# Nanobody mutations against Spiroplasma holo-[acyl-carrier-protein] synthase

The target, holo-[acyl-carrier-protein] synthase from Spiroplasma: MKNVGIDIIEINRMQLKPEFIKRYLSQEEWKEFQTLATEFSKKQFLASKWALKEAIYKALPSEHLVFDQINITENEYGQPTVKIKDYQISLSLSHNQTNVVAIAICH

The starting nanobody: EVQLVESGGGVVQPGGSLRLSCAASGLTFSDYHMSWVRQAPGKGPEWVSRISKSGNTTYYADSVKGRFTISRDNSKNTLYLQMNSLRPEDTALYYCARSSWGFDYFSSSSQGTLVTVSS

This is the structural model for those sequences.
Amino acid sequence: MKNVGIDIIEINRMQLKPEFIKRYLSQEEWKEFQTLATEFSKKQFLASKWALKEAIYKALPSEHLVFDQINITENEYGQPTVKIKDYQISLSLSHNQTNVVAIAICH
Amino acid sequence: EVQLVESGGGVVQPGGSLRLSCAASGLTFSDYHMSWVRQAPGKGPEWVSRISKSGNTTYYADSVKGRFTISRDNSKNTLYLQMNSLRPEDTALYYCARSSWGFDYFSSSSQGTLVTVSS
């Protein structure tokens, strides 16, 4: 049975305080976050990771996920990917200037 | 610190060609998809082209397809944009950026390289 999660995040509402950010980003994601130059780029990055992880959380309702232990990567085609146990998870993300939408499908 | 430094812009007549370069430092260049984005005077940013980490997959805005070619040399940490058959509407400040998650991320040191197409 497939499970689906979807989430929408308003980019400008992202809080940039390190103590909040570190709860949602993996070590690798935190390293990448620290290389971003502008406040808006930081909010875009955080919103994308947050939307994807919320979507994953909703798609895996029986799991207790810890967001900073989820590492989301990007394949050759620019698609987000994640590895959680043996789950087969498909991810997608879209945005405009103000919002990010993410979907997760657990197969 | 991540630095992306654009070069190769200039003044050229319609129909002419230019090759832009973007020198990257402070990152593992081959880990990132890259983009070219341009900004014409008085307009917002316009995405131009994107290339995958390996360089094997490329994407172009409709306005530049068939005229522009994006490429990269990961051994030299350099991104390129070959621009042929240039038109006055290609006049813009050209920036390179890391491309991730559908967003383009610019460096704080980026000033762009100006391309002016005029007779």

The site includes a target stretch from Glu32 to Leu52 that is mostly helical, a strand-and-loop segment from Glu74 to Pro80, and strand residues around His95. Residues are numbered sequentially along each chain, not by an antibody scheme, and every mutation is in the binder. All structures and shifts in binding come from computation, with no experiment to confirm them.

## Round 1: T57F

Binder Thr57 only grazes target Glu76 and Tyr77. What does a phenylalanine do here?

The variant ranks about the same, so the starting design remains the current lead. Phe57 rests against both residues, but binder Ser52 loses its packing with Glu76, which may offset the gain.

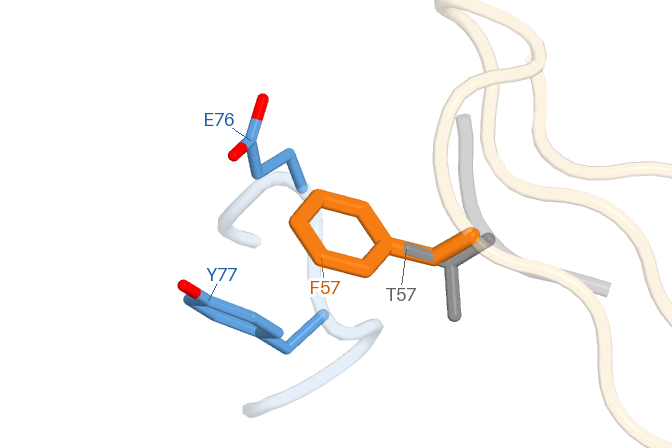
T57F beside target Glu76 and Tyr77, with the old side chain gray, the new one orange and target residues blue. Dashes in these pictures mark polar contacts in a single prediction; some don't hold up in repeat predictions, and the text doesn't count them.

## Round 2: S100R

Binder Ser100 lies just within reach of target Glu32 and Glu74. How does arginine compare?

It is predicted to improve binding and is carried forward. Arg100 forms salt bridges with both glutamates, and binder His33 gains hydrogen bonds to the target. Placing a positive charge between acidic side chains is the likely benefit.

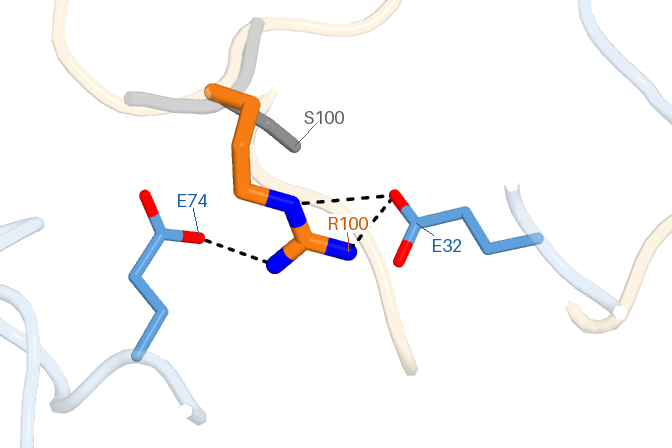
S100R with target Glu32 and Glu74.

## Round 3: T57F

With Arg100 in place, binder Thr57 brushes target Glu76. How does phenylalanine fare on this background?

This time it ranks higher and joins the current lead. Phe57 again lies against target Glu76 and Tyr77, while binder Lys53 gains packing with target Glu74. No contact is lost elsewhere, which may explain the difference from round 1.

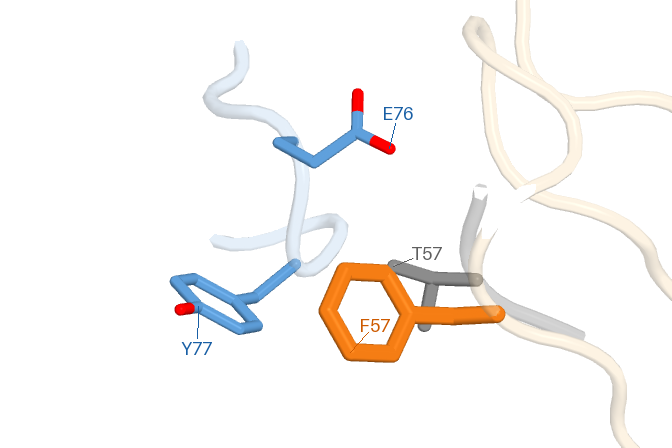
T57F with target Glu76 and Tyr77.

## Round 4: F103H

Binder Phe103 sits against target Gln44, His95 and Val100. What happens with the more polar ring of histidine?

The result is a poorer predicted binder. His103 hydrogen-bonds to target Gln44, Ser48 and His95 but loses Val100. The new bonds probably fail to repay the loss of nonpolar contact and the cost of stripping water from a polar ring.

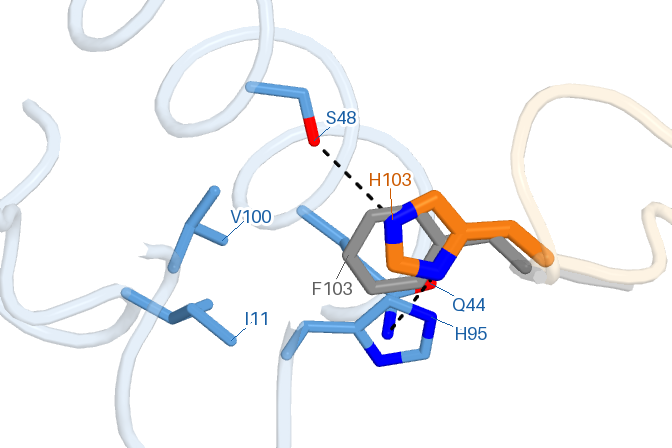
F103H among target Ile11, Gln44, Ser48, His95 and Val100.

## Round 5: R98Y

Binder Arg98 donates a hydrogen bond to target Thr35. What follows when tyrosine takes its place?

The design ranks far lower. Its bound structure cannot be modelled reliably, so any reason is tentative: a rigid, neutral ring may not reproduce the reach and hydrogen bonding of arginine.

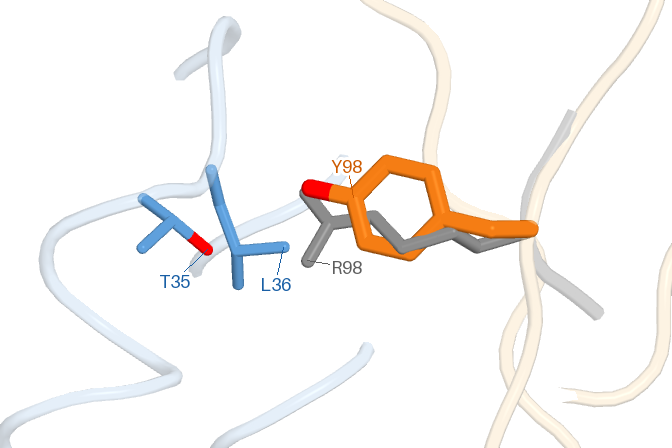
R98Y, laid onto the earlier design's pose, with target Thr35 and Leu36.

## Round 6: H33Q

Binder His33 lies against target Glu74, Glu76 and Gly78, hydrogen-bonding to the first and to the backbone of the others. How does glutamine perform?

Predicted binding is essentially unchanged, and His33 stays. Gln33 only skims Glu74 and Gly78, but binder Lys53 gains a salt bridge to Glu74 that may compensate.

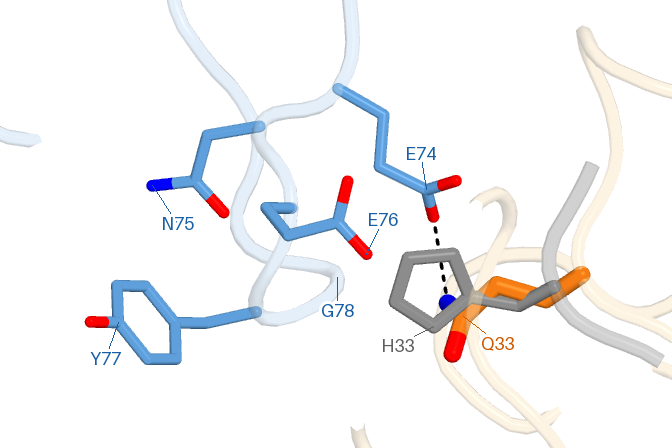
H33Q beside target Glu74 through Gly78.

## Round 7: S107M

Binder Ser107 makes faint contact with target Ala37. What is the effect of a longer, nonpolar methionine?

It is predicted to impair binding severely. No dependable model of the complex emerges. There may be too little room for methionine, but the contacts do not explain the drop.

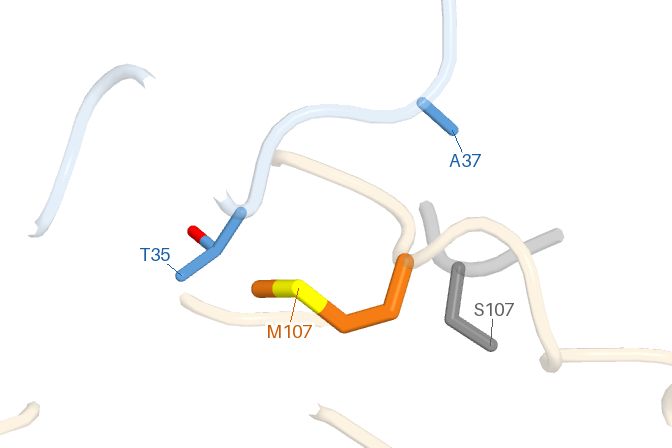
S107M near target Thr35 and Ala37.

## Round 8: Y105W

Binder Tyr105 leans on target Leu36 and Ser41. Where does the larger tryptophan rank?

It ranks higher and is kept. Trp105 retains both contacts, extends to target Phe45 and hydrogen-bonds to target Gln44. Binder Tyr32 also gains a hydrogen bond to target Glu32. The broader ring probably covers this partly nonpolar patch more fully.

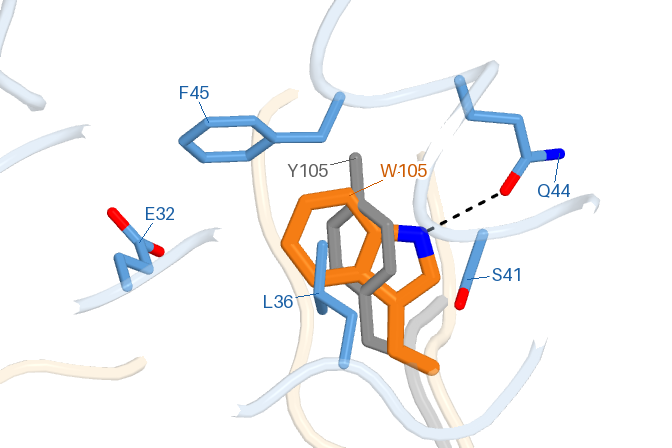
Y105W with target Glu32, Leu36, Ser41, Gln44 and Phe45.

## Round 9: W101L

Binder Trp101 contacts target Ser48, Lys49, Leu52, Ile72, Glu74, Pro80 and Leu93, and its backbone hydrogen-bonds to Glu74 and His95. What does leucine change?

It gives a better predicted binder, which becomes the current lead. Leu101 preserves the backbone bonds, though its packing narrows to Glu74 and Pro80. The contacts do not account for the gain; perhaps the smaller side chain fits with less strain.

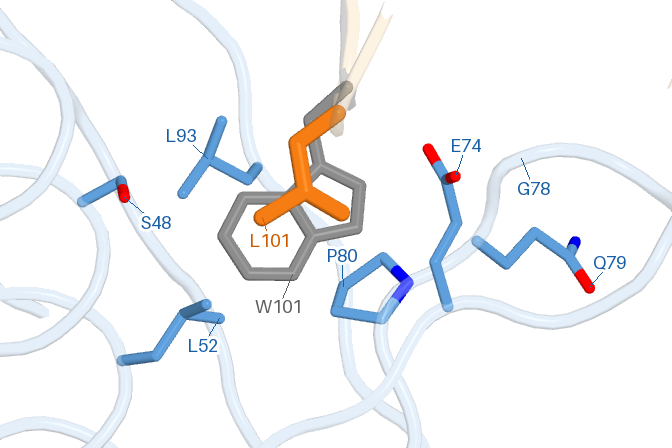
W101L among target Ser48, Leu52, Glu74, Pro80 and Leu93.

## Round 10: R100I

Binder Arg100 pairs with target Glu32 and Glu74. How does a branched, nonpolar isoleucine fare?

The variant ranks much lower. Ile100 forms no salt bridges and scarcely reaches target Glu32, Phe45 and Glu74, while binder Tyr32 loses its bond to Glu32. Together with round 2, this suggests that the position needs a long, positively charged side chain.

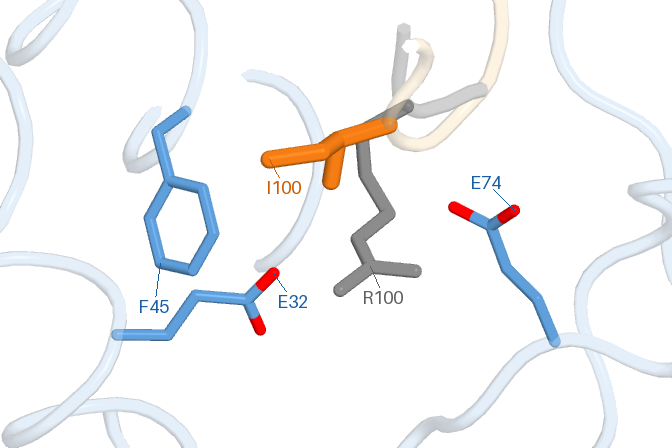
R100I with target Glu32, Phe45 and Glu74.

## Round 11: L101K

Binder Leu101 nestles against target Glu74 and Pro80. What does a positive charge do next to that glutamate?

Lysine makes a far poorer predicted binder, with no trustworthy placement on the target. The charge may be partly buried among nonpolar groups, or repelled by nearby target Lys49.

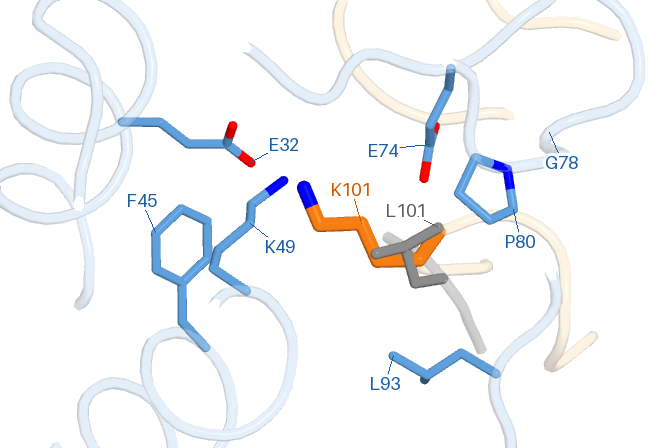
L101K among target Glu32, Phe45, Lys49, Glu74, Pro80 and Leu93.

## Round 12: L101N

Asparagine is close to leucine in size, but polar. How does it compare where binder Leu101 meets target Glu74 and Pro80?

It ranks lower. Asn101 keeps the backbone hydrogen bonds to target Glu74 and His95 but gives up the packing, which suggests that leucine's nonpolar surface matters.

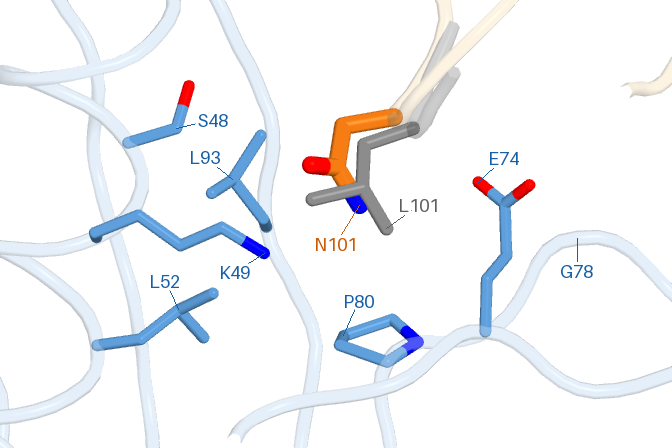
L101N among target Ser48, Lys49, Leu52, Glu74, Pro80 and Leu93.

## Round 13: F103Y

In the current lead, binder Phe103 rests on target Gln44 and His95. What comes of adding a hydroxyl?

The mutation is predicted to impair binding sharply, and the bound arrangement is uncertain. Since histidine also ranks below phenylalanine, this spot may disfavor polar rings, and the hydroxyl could crowd it as well.

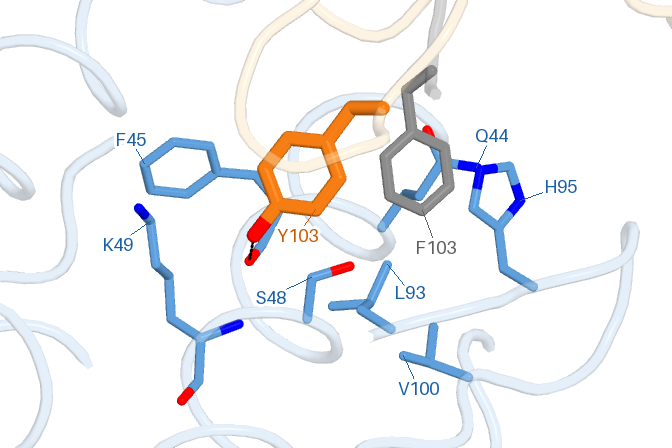
F103Y among target Gln44, Phe45, Ser48, Leu93, His95 and Val100.

## Round 14: G102A

Binder Gly102 lightly touches target His95. Does a methyl group make a difference?

Alanine ranks far lower, and the variant cannot be placed with confidence. Glycine may permit a backbone shape or close approach that its neighbors in the loop depend on.

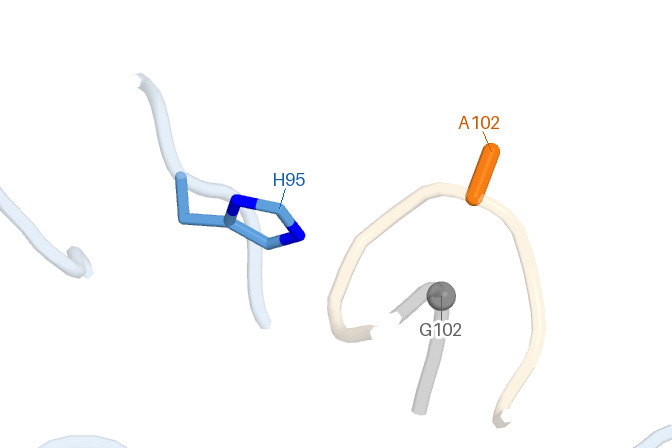
G102A beside target His95.

## Round 15: W105Q

Binder Trp105 covers target Leu36, Ser41 and Phe45 and hydrogen-bonds to Gln44. What happens with glutamine, another hydrogen-bond donor?

This is a poorer predicted binder. Gln105 holds only the Leu36 contact, and binder Tyr32 loses its bond to target Glu32. With tyrosine also below tryptophan, a broad aromatic surface appears to suit this patch.

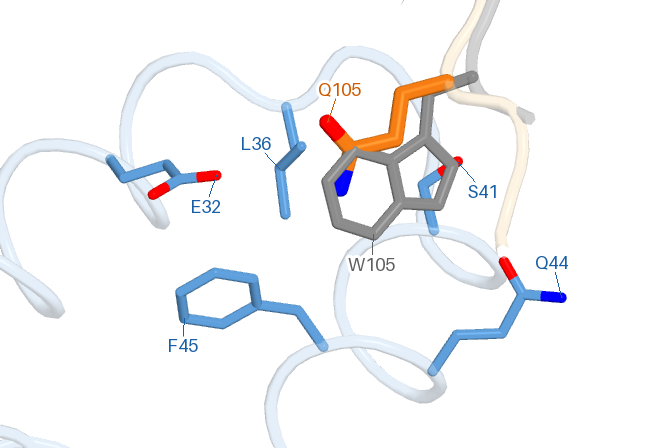
W105Q with target Glu32, Leu36, Ser41, Gln44 and Phe45.

## Round 16: H33D

Binder His33 lies along target Glu76 and Gly78, hydrogen-bonding to their backbone. How does aspartate fare?

It is predicted to impair binding. Asp33 loses these contacts and brings a negative charge close to target Glu74, while binder Ser52 loses its bond to Glu76. Because neutral glutamine is tolerated in round 6, repulsion is the likely cause.

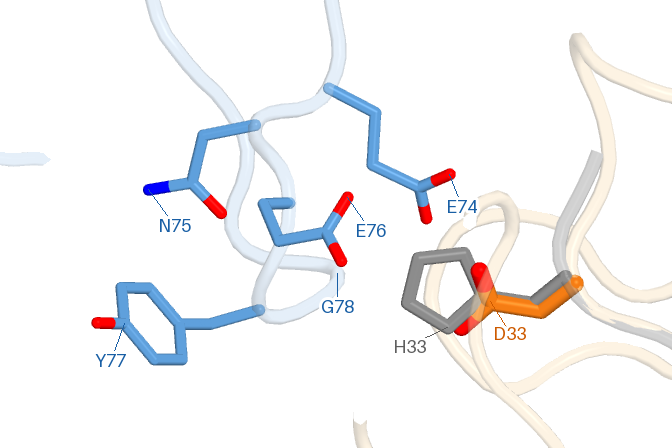
H33D beside target Glu74 through Gly78.

## S100R/T57F/Y105W/W101L

The best design overall carries these four mutations. It ranks far higher than the start, and its interface is predicted with confidence.

Its sequence: EVQLVESGGGVVQPGGSLRLSCAASGLTFSDYHMSWVRQAPGKGPEWVSRISKSGNFTYYADSVKGRFTISRDNSKNTLYLQMNSLRPEDTALYYCARSRLGFDWFSSSSQGTLVTVSS

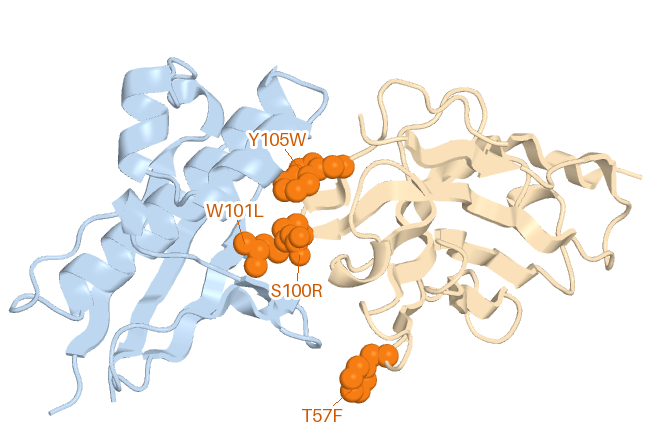
The whole final complex, with the target pale blue, the binder pale orange and the side chains of S100R/T57F/Y105W/W101L as orange spheres.

## What this target wants from a binder

The predictions favor an interface built around binder residues 98 to 105. Arg98 hydrogen-bonds to target Thr35, and Arg100 bridges target Glu32 and Glu74. Position 101 does best with medium-sized, nonpolar leucine against target Glu74 and Pro80, followed by glycine at 102. A plain phenyl ring at 103 suits target Gln44 and His95, and tryptophan at 105 spans target Leu36, Ser41 and Phe45.

Binder His33, Ser52, Lys53 and Ser54 add hydrogen bonds along target Glu74 to Gly78, with glutamine about as good at 33. Binder Phe57, against target Glu76 and Tyr77, is favored once Arg100 is present.

In the binder, the predictions disfavor a negative charge at 33, loss of either arginine, polar or charged side chains at 101, polar rings at 103, smaller side chains at 105, and added bulk at 102 or 107. Extra contacts alone are a poor guide: His103 makes more hydrogen bonds than phenylalanine and Trp101 touches more of the target than leucine, yet each ranks lower.